# Exploring a nanobody interface with a DUF86 protein

An arginine, with its long stalk and positively charged tip, marks a mostly helical site on the target, a DUF86 domain-containing protein from Actinomycetota. The binder is a nanobody, numbered sequentially rather than by an antibody scheme. All structures and binding changes here come from computation, not experiment.

Target sequence: MRNDRDRLLDMVEMCDLLIAHASDPDVLATDPVVQAAAQRWIEVLGEAASHLSDQLRSAHPEIPWREIVGTRVILAHAYFHIDQDIIGDLVQRDIPALRRQLQQVLDNDQSD

Starting nanobody, the first lead: EVQLVESGGGLVQAGGSLRLSCVASGITDGGFFIAWYRQPPGNERDWVATIIFSTTKYADSVKGRFTVSRDNAKNTLYLQMNSLEPEDTATYYCWDIESEIWGQGTLVTVSS

In silico complex, binder last:
Amino acid sequence: MRNDRDRLLDMVEMCDLLIAHASDPDVLATDPVVQAAAQRWIEVLGEAASHLSDQLRSAHPEIPWREIVGTRVILAHAYFHIDQDIIGDLVQRDIPALRRQLQQVLDNDQSD
Amino acid sequence: EVQLVESGGGLVQAGGSLRLSCVASGITDGGFFIAWYRQPPGNERDWVATIIFSTTKYADSVKGRFTVSRDNAKNTLYLQMNSLEPEDTATYYCWDIESEIWGQGTLVTVSS
């Protein structure tokens, strides 16, 4: 089974892909390849968070773990046409800060 | 485990305003992914609004009149309801999407 560190590394990688490729709202609004990739990266981010241990998540209550896990359900069919606006807002406002928080957890954890 | 308590309901004249609160307890792993629903008398629960990170979504029937917000330090979700109409009469619930827990509800009655 993969451990918490591997899950955190996956989450950081998804954040990096979103920042690198989905930061321009015009590109995200008009490029179906970027749209599909960003949707998948958001799903993987939420899925990885859902598999983190209770111990890790409880040790870092400042990180919005439940909201991160919820990103996997935003992309359900009932909200599909809204998902592009949400993804753009997430990449602009939230993903960079989350990436920094996750990196701090990784940096602190390796000292242990 | 997770418990949700709504408050702020009451009787209000049409055109009036109310602010509902949903206080979450039992959360140990960071923020929470919560939505507002309402159940008109004799009807099923209908989705009202969702907030995730900095992004909000609203049902068409409440757009421009209702605003969600939250205070993560207090584990509290708010619903500001303006320009209330008699059709807004319902029991309002908050819903934690990850745990699938409902609150007990708070009754809003809008008189004509």

The arginine is the target's Arg66. Each design makes one substitution in the current lead.

## 1. F53V

In the binder's CDR2, Phe53 nestles against the target's Pro64, Glu67, Ile68, Leu90 and Asp94, and its backbone hydrogen-bonds to Glu67. Is F53V likely to hurt the interaction?

Yes, predicted binding weakens, and the design is dropped. No reliable bound arrangement emerges. Valine is probably too small to fill the space the ring occupies.

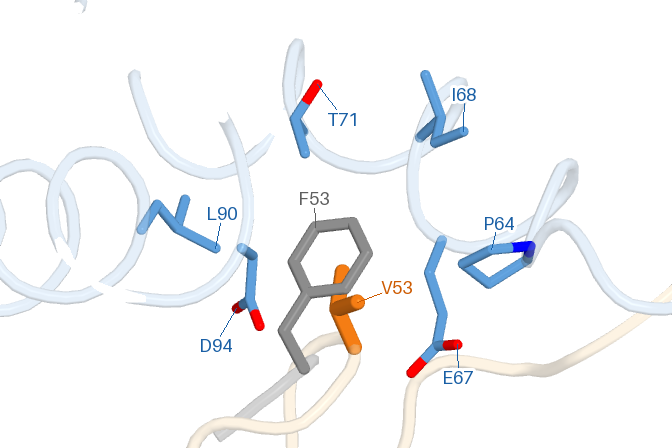
F53V, old side chain in gray and new in orange, with target residues including Glu67, Ile68 and Leu90 in blue. Each close-up shows one of several predicted models, with close polar atoms joined by dashes; the discussion ignores those that don't recur across predictions.

## 2. S54K

Next door, Ser54 hydrogen-bonds to the target's Asp94. Is S54K a gain, a loss or a wash?

A predicted wash, so the lead stands. Lysine only grazes Asp94, despite their opposite charges. Elsewhere, the binder's Phe32 meets the target's Glu67 and Gly70, while the binder's Asp29 nears the like-charged target Asp54. These changes may offset one another.

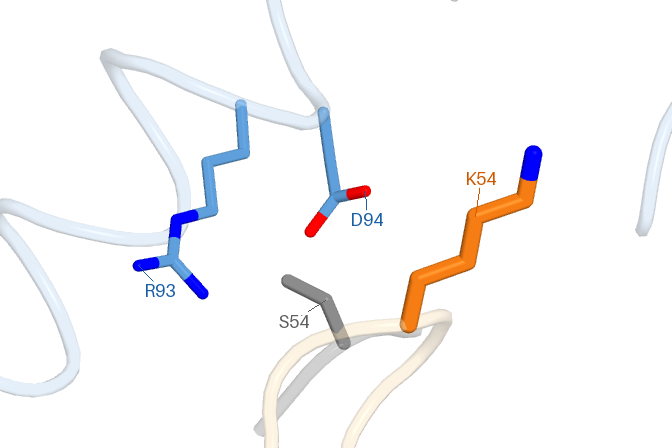
S54K with the target's Arg93 and Asp94.

## 3. K57F

Lys57, also in CDR2, rests against the target's Ile86. Does K57F undermine what the current lead does well?

Yes, the design is predicted to bind less well and is set aside. Its placement on the target is uncertain. A broad, rigid ring may fit poorly where a flexible chain lay.

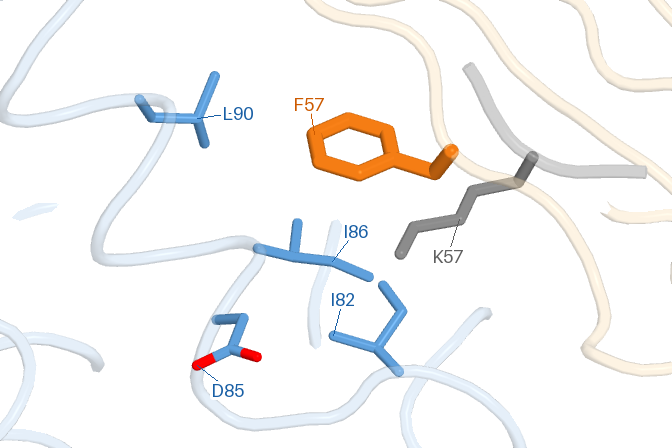
K57F with the target's Asp85, Ile86 and Leu90.

## 4. K57I

What happens to affinity when K57I replaces that same lysine beside the target's Ile86?

Predicted affinity holds steady, and lysine stays. Isoleucine keeps the Ile86 contact, though the binder's Thr55 loses it. The binder's Asp29 gains a salt bridge to Arg66, and its Gly30 forms backbone hydrogen bonds with the target's Trp65 and Arg66. An aliphatic chain seems sufficient here, charged or not.

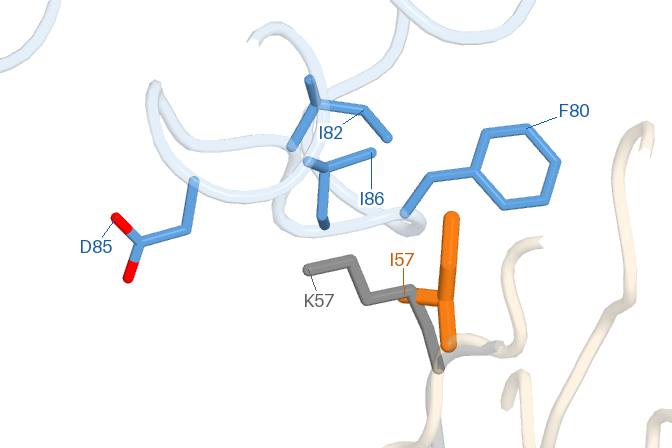
K57I with the target's Ile82, Asp85 and Ile86.

## 5. G31D

Gly31 in CDR1 skims the target from Ile63 to Arg66. Should we expect G31D to hurt?

No, the modelled interaction stays about the same, as does the lead. Aspartate only brushes Arg66, without forming a salt bridge. The binder's Phe32 and Ile34 gain contacts with the target's Gly70 and Ile74, respectively, to no clear benefit.

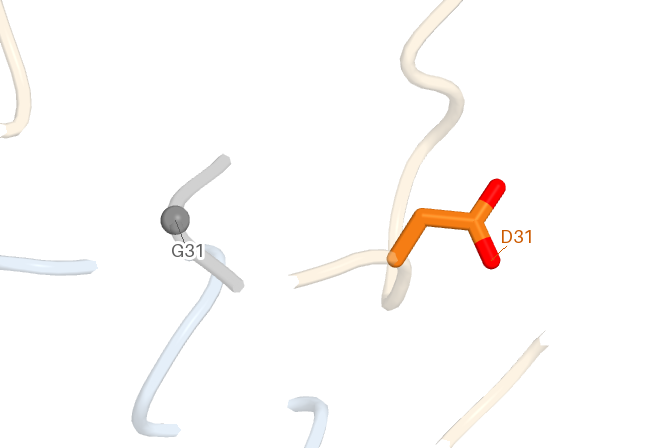
G31D, with the old binder overlaid on the new pose and no target residue near enough to draw.

## 6. F33I

Phe33 in CDR1 lies against the target's Glu67, Gly70 and Ile74. A quick check on F33I: gain, loss or wash?

The prediction is a wash, and the substitution is not kept. Isoleucine makes no lasting target contact, which suggests that the ring's contacts contribute little overall.

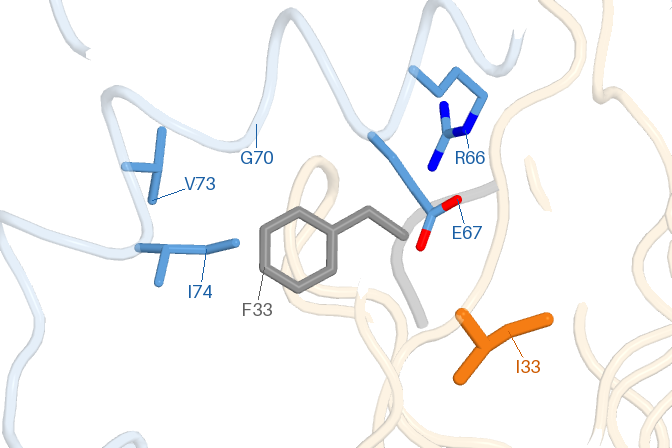
F33I with the target's Glu67, Gly70 and Ile74.

## 7. T56I

Thr56 in CDR2 has no consistent contact with the target. Does T56I undercut the current lead?

No, it improves predicted binding, and this design becomes the current lead. Isoleucine makes no consistent contact either. The binder's Gly30 gains a backbone hydrogen bond to Arg66 and its Glu98 meets the target's Val69, while its Ile52 leaves the target's Ile74. The effect may be indirect, through loop shape, but the contacts do not settle it.

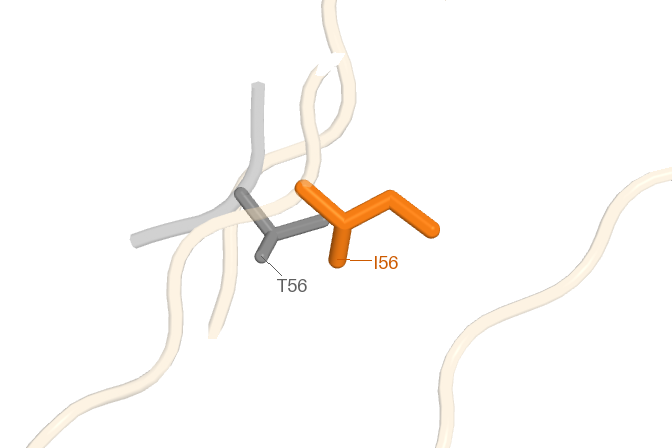
T56I, with no target residue near enough to draw.

## 8. S54M

Ser54 now hydrogen-bonds to the target's Asp94 through both backbone and side chain. How does affinity respond to S54M?

Predicted affinity falls sharply, so serine stays. No dependable pose is found. Methionine cannot replace the hydroxyl's hydrogen bond and, unlike lysine, offers no charge to suit an acidic neighbor, which may explain the difference.

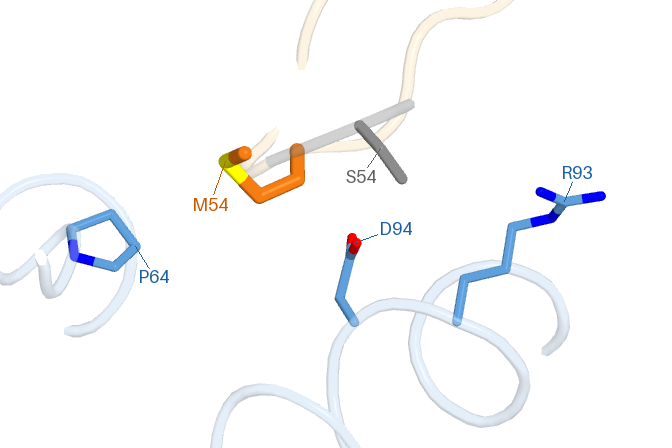
S54M with the target's Pro64, Arg93 and Asp94.

## 9. F32L

Phe32 in CDR1 makes only glancing contact with the target's Arg66 and Glu67. Is F32L likely to do harm?

No, computed binding is about level, and the lead is unchanged. Leucine just brushes Glu67. An aromatic ring seems unnecessary at this lightly engaged position.

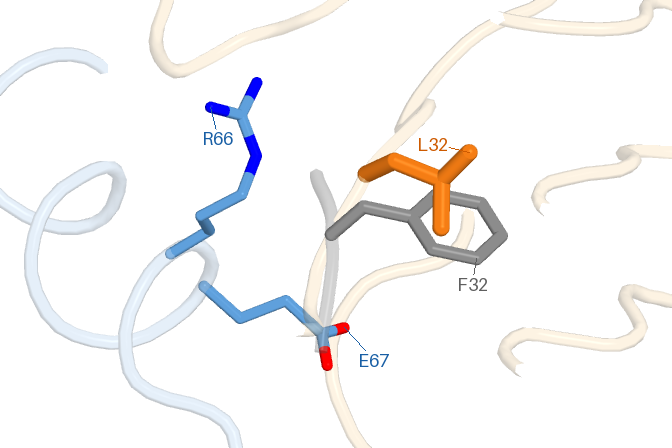
F32L with the target's Arg66 and Glu67.

## 10. S54G

S54G removes the side chain with which Ser54 hydrogen-bonds to the target's Asp94. Gain, loss or wash?

A predicted loss, and it is not carried forward. Both hydrogen bonds to Asp94 disappear, leaving only faint contact with the target's Glu67. Glycine offers no polar group in exchange and may also loosen the loop.

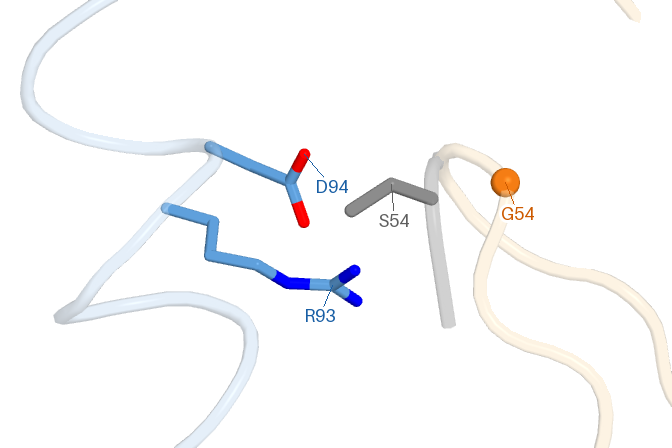
S54G with the target's Arg93 and Asp94.

## 11. F33P

In the current lead, Phe33 leans on the target's Glu67 and Ile74. Does F33P undermine the interaction?

No, predicted binding improves greatly, making this the current lead. Proline sits against Arg66 and Glu67, and the binder's Glu100 reaches the target's Val73. Proline's ring restricts the backbone and may hold CDR1 in a shape that suits the helix, something isoleucine would not do.

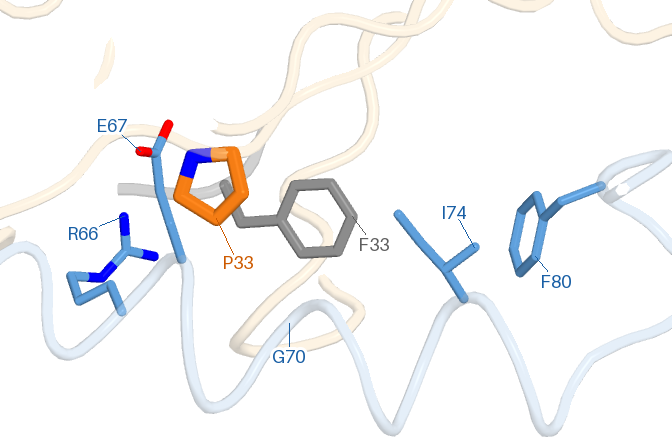
F33P with the target's Arg66, Glu67 and Ile74.

## 12. F32G

Phe32 still only skims the target's Arg66 and Glu67. What does F32G do to affinity?

Computed affinity falls, and phenylalanine stays. Glycine's backbone hydrogen-bonds to Glu67, and the binder's Trp47 meets the target's Ile82. However, the binder's Asp29 loses its salt bridge to the target's Arg57, and Gly30 its backbone bond to the target's Trp65. Since leucine was tolerated, glycine may leave CDR1 too flexible.

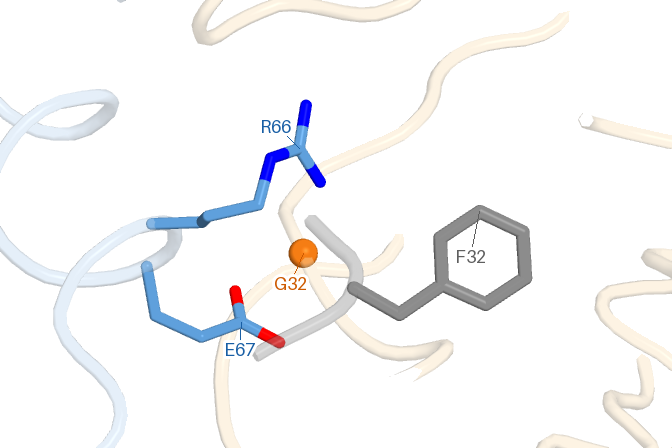
F32G with the target's Arg66 and Glu67.

## 13. P33L

Pro33 fits against the target's Arg66 and Glu67. Would P33L be expected to hurt?

Yes, predicted binding is far weaker, so proline remains. Leucine finds no stable contact, and the pose shifts. The binder's Asp29 trades the target's Arg57 and Arg66 for Val69, Gly30 loses its bond to Trp65, and Phe32 settles on the target's Glu67 and Gly70. This supports the inference that backbone restraint matters more here than hydrophobic bulk.

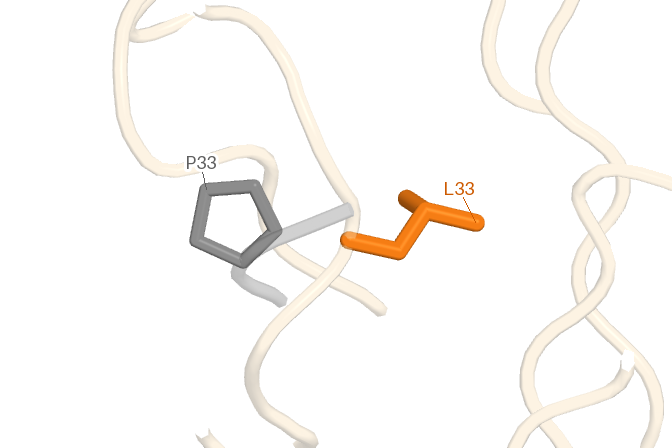
P33L, with the old binder overlaid on the new pose and no target residue near enough to draw.

## 14. S54T

S54T adds a methyl group to Ser54, the hydrogen-bond partner of the target's Asp94. Does that gain, lose or break even?

It breaks even in the prediction, and serine is retained. Threonine hydrogen-bonds to Asp94 and also to the target's Arg93, while the binder's Glu100 bonds to the target's His77. Keeping the hydroxyl probably preserves the fit, though the extra contacts bring no clear advantage.

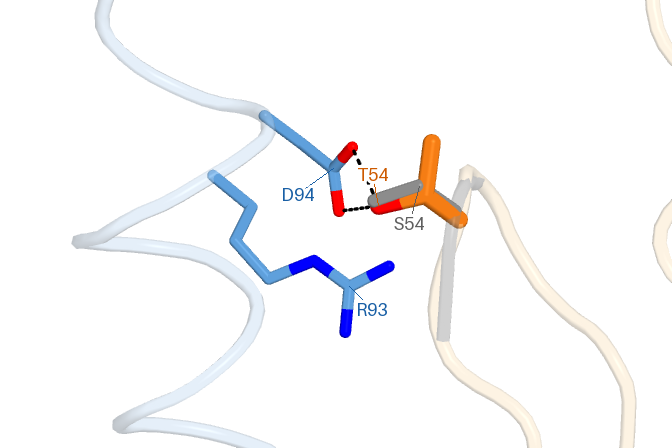
S54T with the target's Arg93 and Asp94.

## 15. T55V

Thr55 in CDR2 now touches the target's Asp89. Does T55V undermine the current lead?

No, it builds on it, with stronger predicted binding, and takes over as lead. Valine keeps Asp89 and adds the target's Leu90, although the binder's Ile52 loses contact with the target's Glu67. Exchanging a hydroxyl for a methyl keeps the shape and probably suits the nonpolar leucine better.

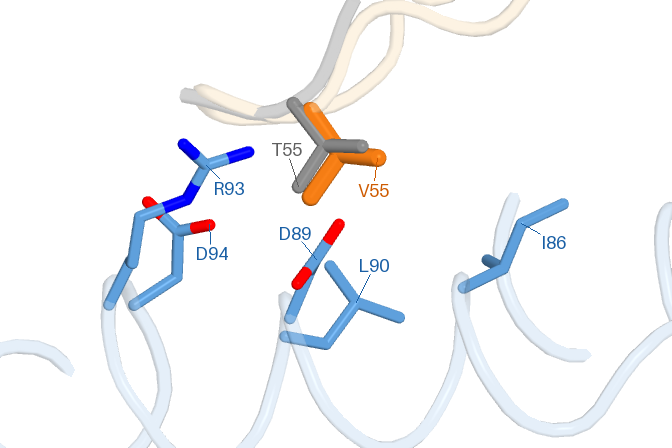
T55V with the target's Ile86, Asp89 and Leu90.

## 16. E100Q

Glu100 in CDR3 lies on the target's Val73 and hydrogen-bonds to its His77. What becomes of affinity with E100Q?

Modelled affinity holds steady, and glutamate stays. Glutamine keeps Val73 but loses the His77 bond, and the binder's Ser54 loses a backbone bond to the target's Arg93. Neither the charge nor these bonds appear essential.

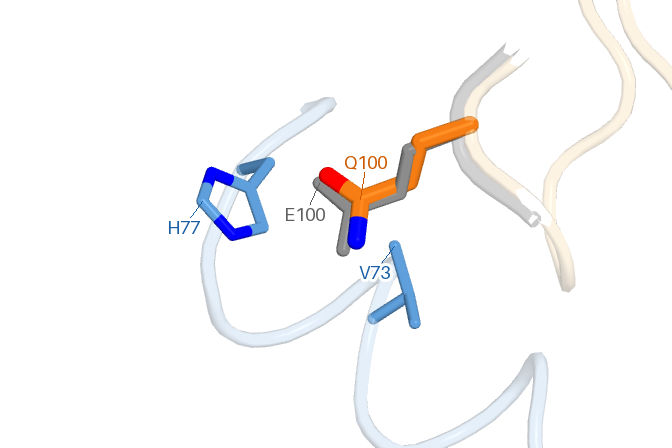
E100Q with the target's Val73 and His77.

## 17. E98A

Glu98 in CDR3 touches the target's Val69 and forms a salt bridge with Arg66. Is E98A likely to hurt?

No, predicted binding hardly changes, and the lead stands. Alanine still touches Arg66 but gives up the salt bridge and Val69. The binder's Asp96 also pairs with Arg66 in the lead, which may make Glu98 dispensable.

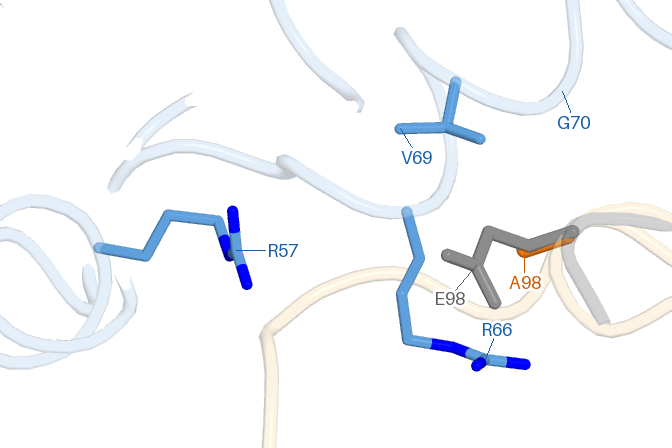
E98A with the target's Arg57, Arg66 and Val69.

## The resulting design

The best design combines T56I, F33P and T55V. It is predicted to bind far better than the start, with a confidently modelled interface.

Final sequence: EVQLVESGGGLVQAGGSLRLSCVASGITDGGFPIAWYRQPPGNERDWVATIIFSVIKYADSVKGRFTVSRDNAKNTLYLQMNSLEPEDTATYYCWDIESEIWGQGTLVTVSS

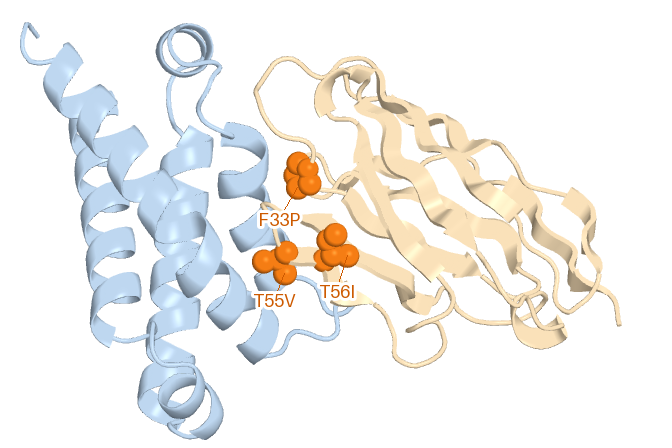
The final complex, target in pale blue and binder in pale orange, with the substituted side chains as orange spheres.

## What does this target want from a binder?

The predictions favor a restrained CDR1 along the target's Trp65 to Glu67, with proline at binder position 33, a side chain at 32 rather than glycine, and Asp29 paired with the target's Arg57.

In CDR2, they favor a large ring at 53 against the target's Pro64, Ile68 and Leu90, a polar side chain such as serine or threonine at 54 beside Asp94, and valine at 55 against Leu90. Isoleucine at 56 appears to help indirectly, and 57 accepts lysine or isoleucine beside the target's Ile86.

The binder's Trp95 and Ile97 cover the target's Val73 and Phe80, and its Arg70 and Asp96 pair with Glu67 and Arg66, respectively, though none of these was varied. The charges at 98 and 100 each seem optional.

The predictions argue against valine at 53, methionine or glycine at 54, phenylalanine at 57, and leucine in place of Pro33.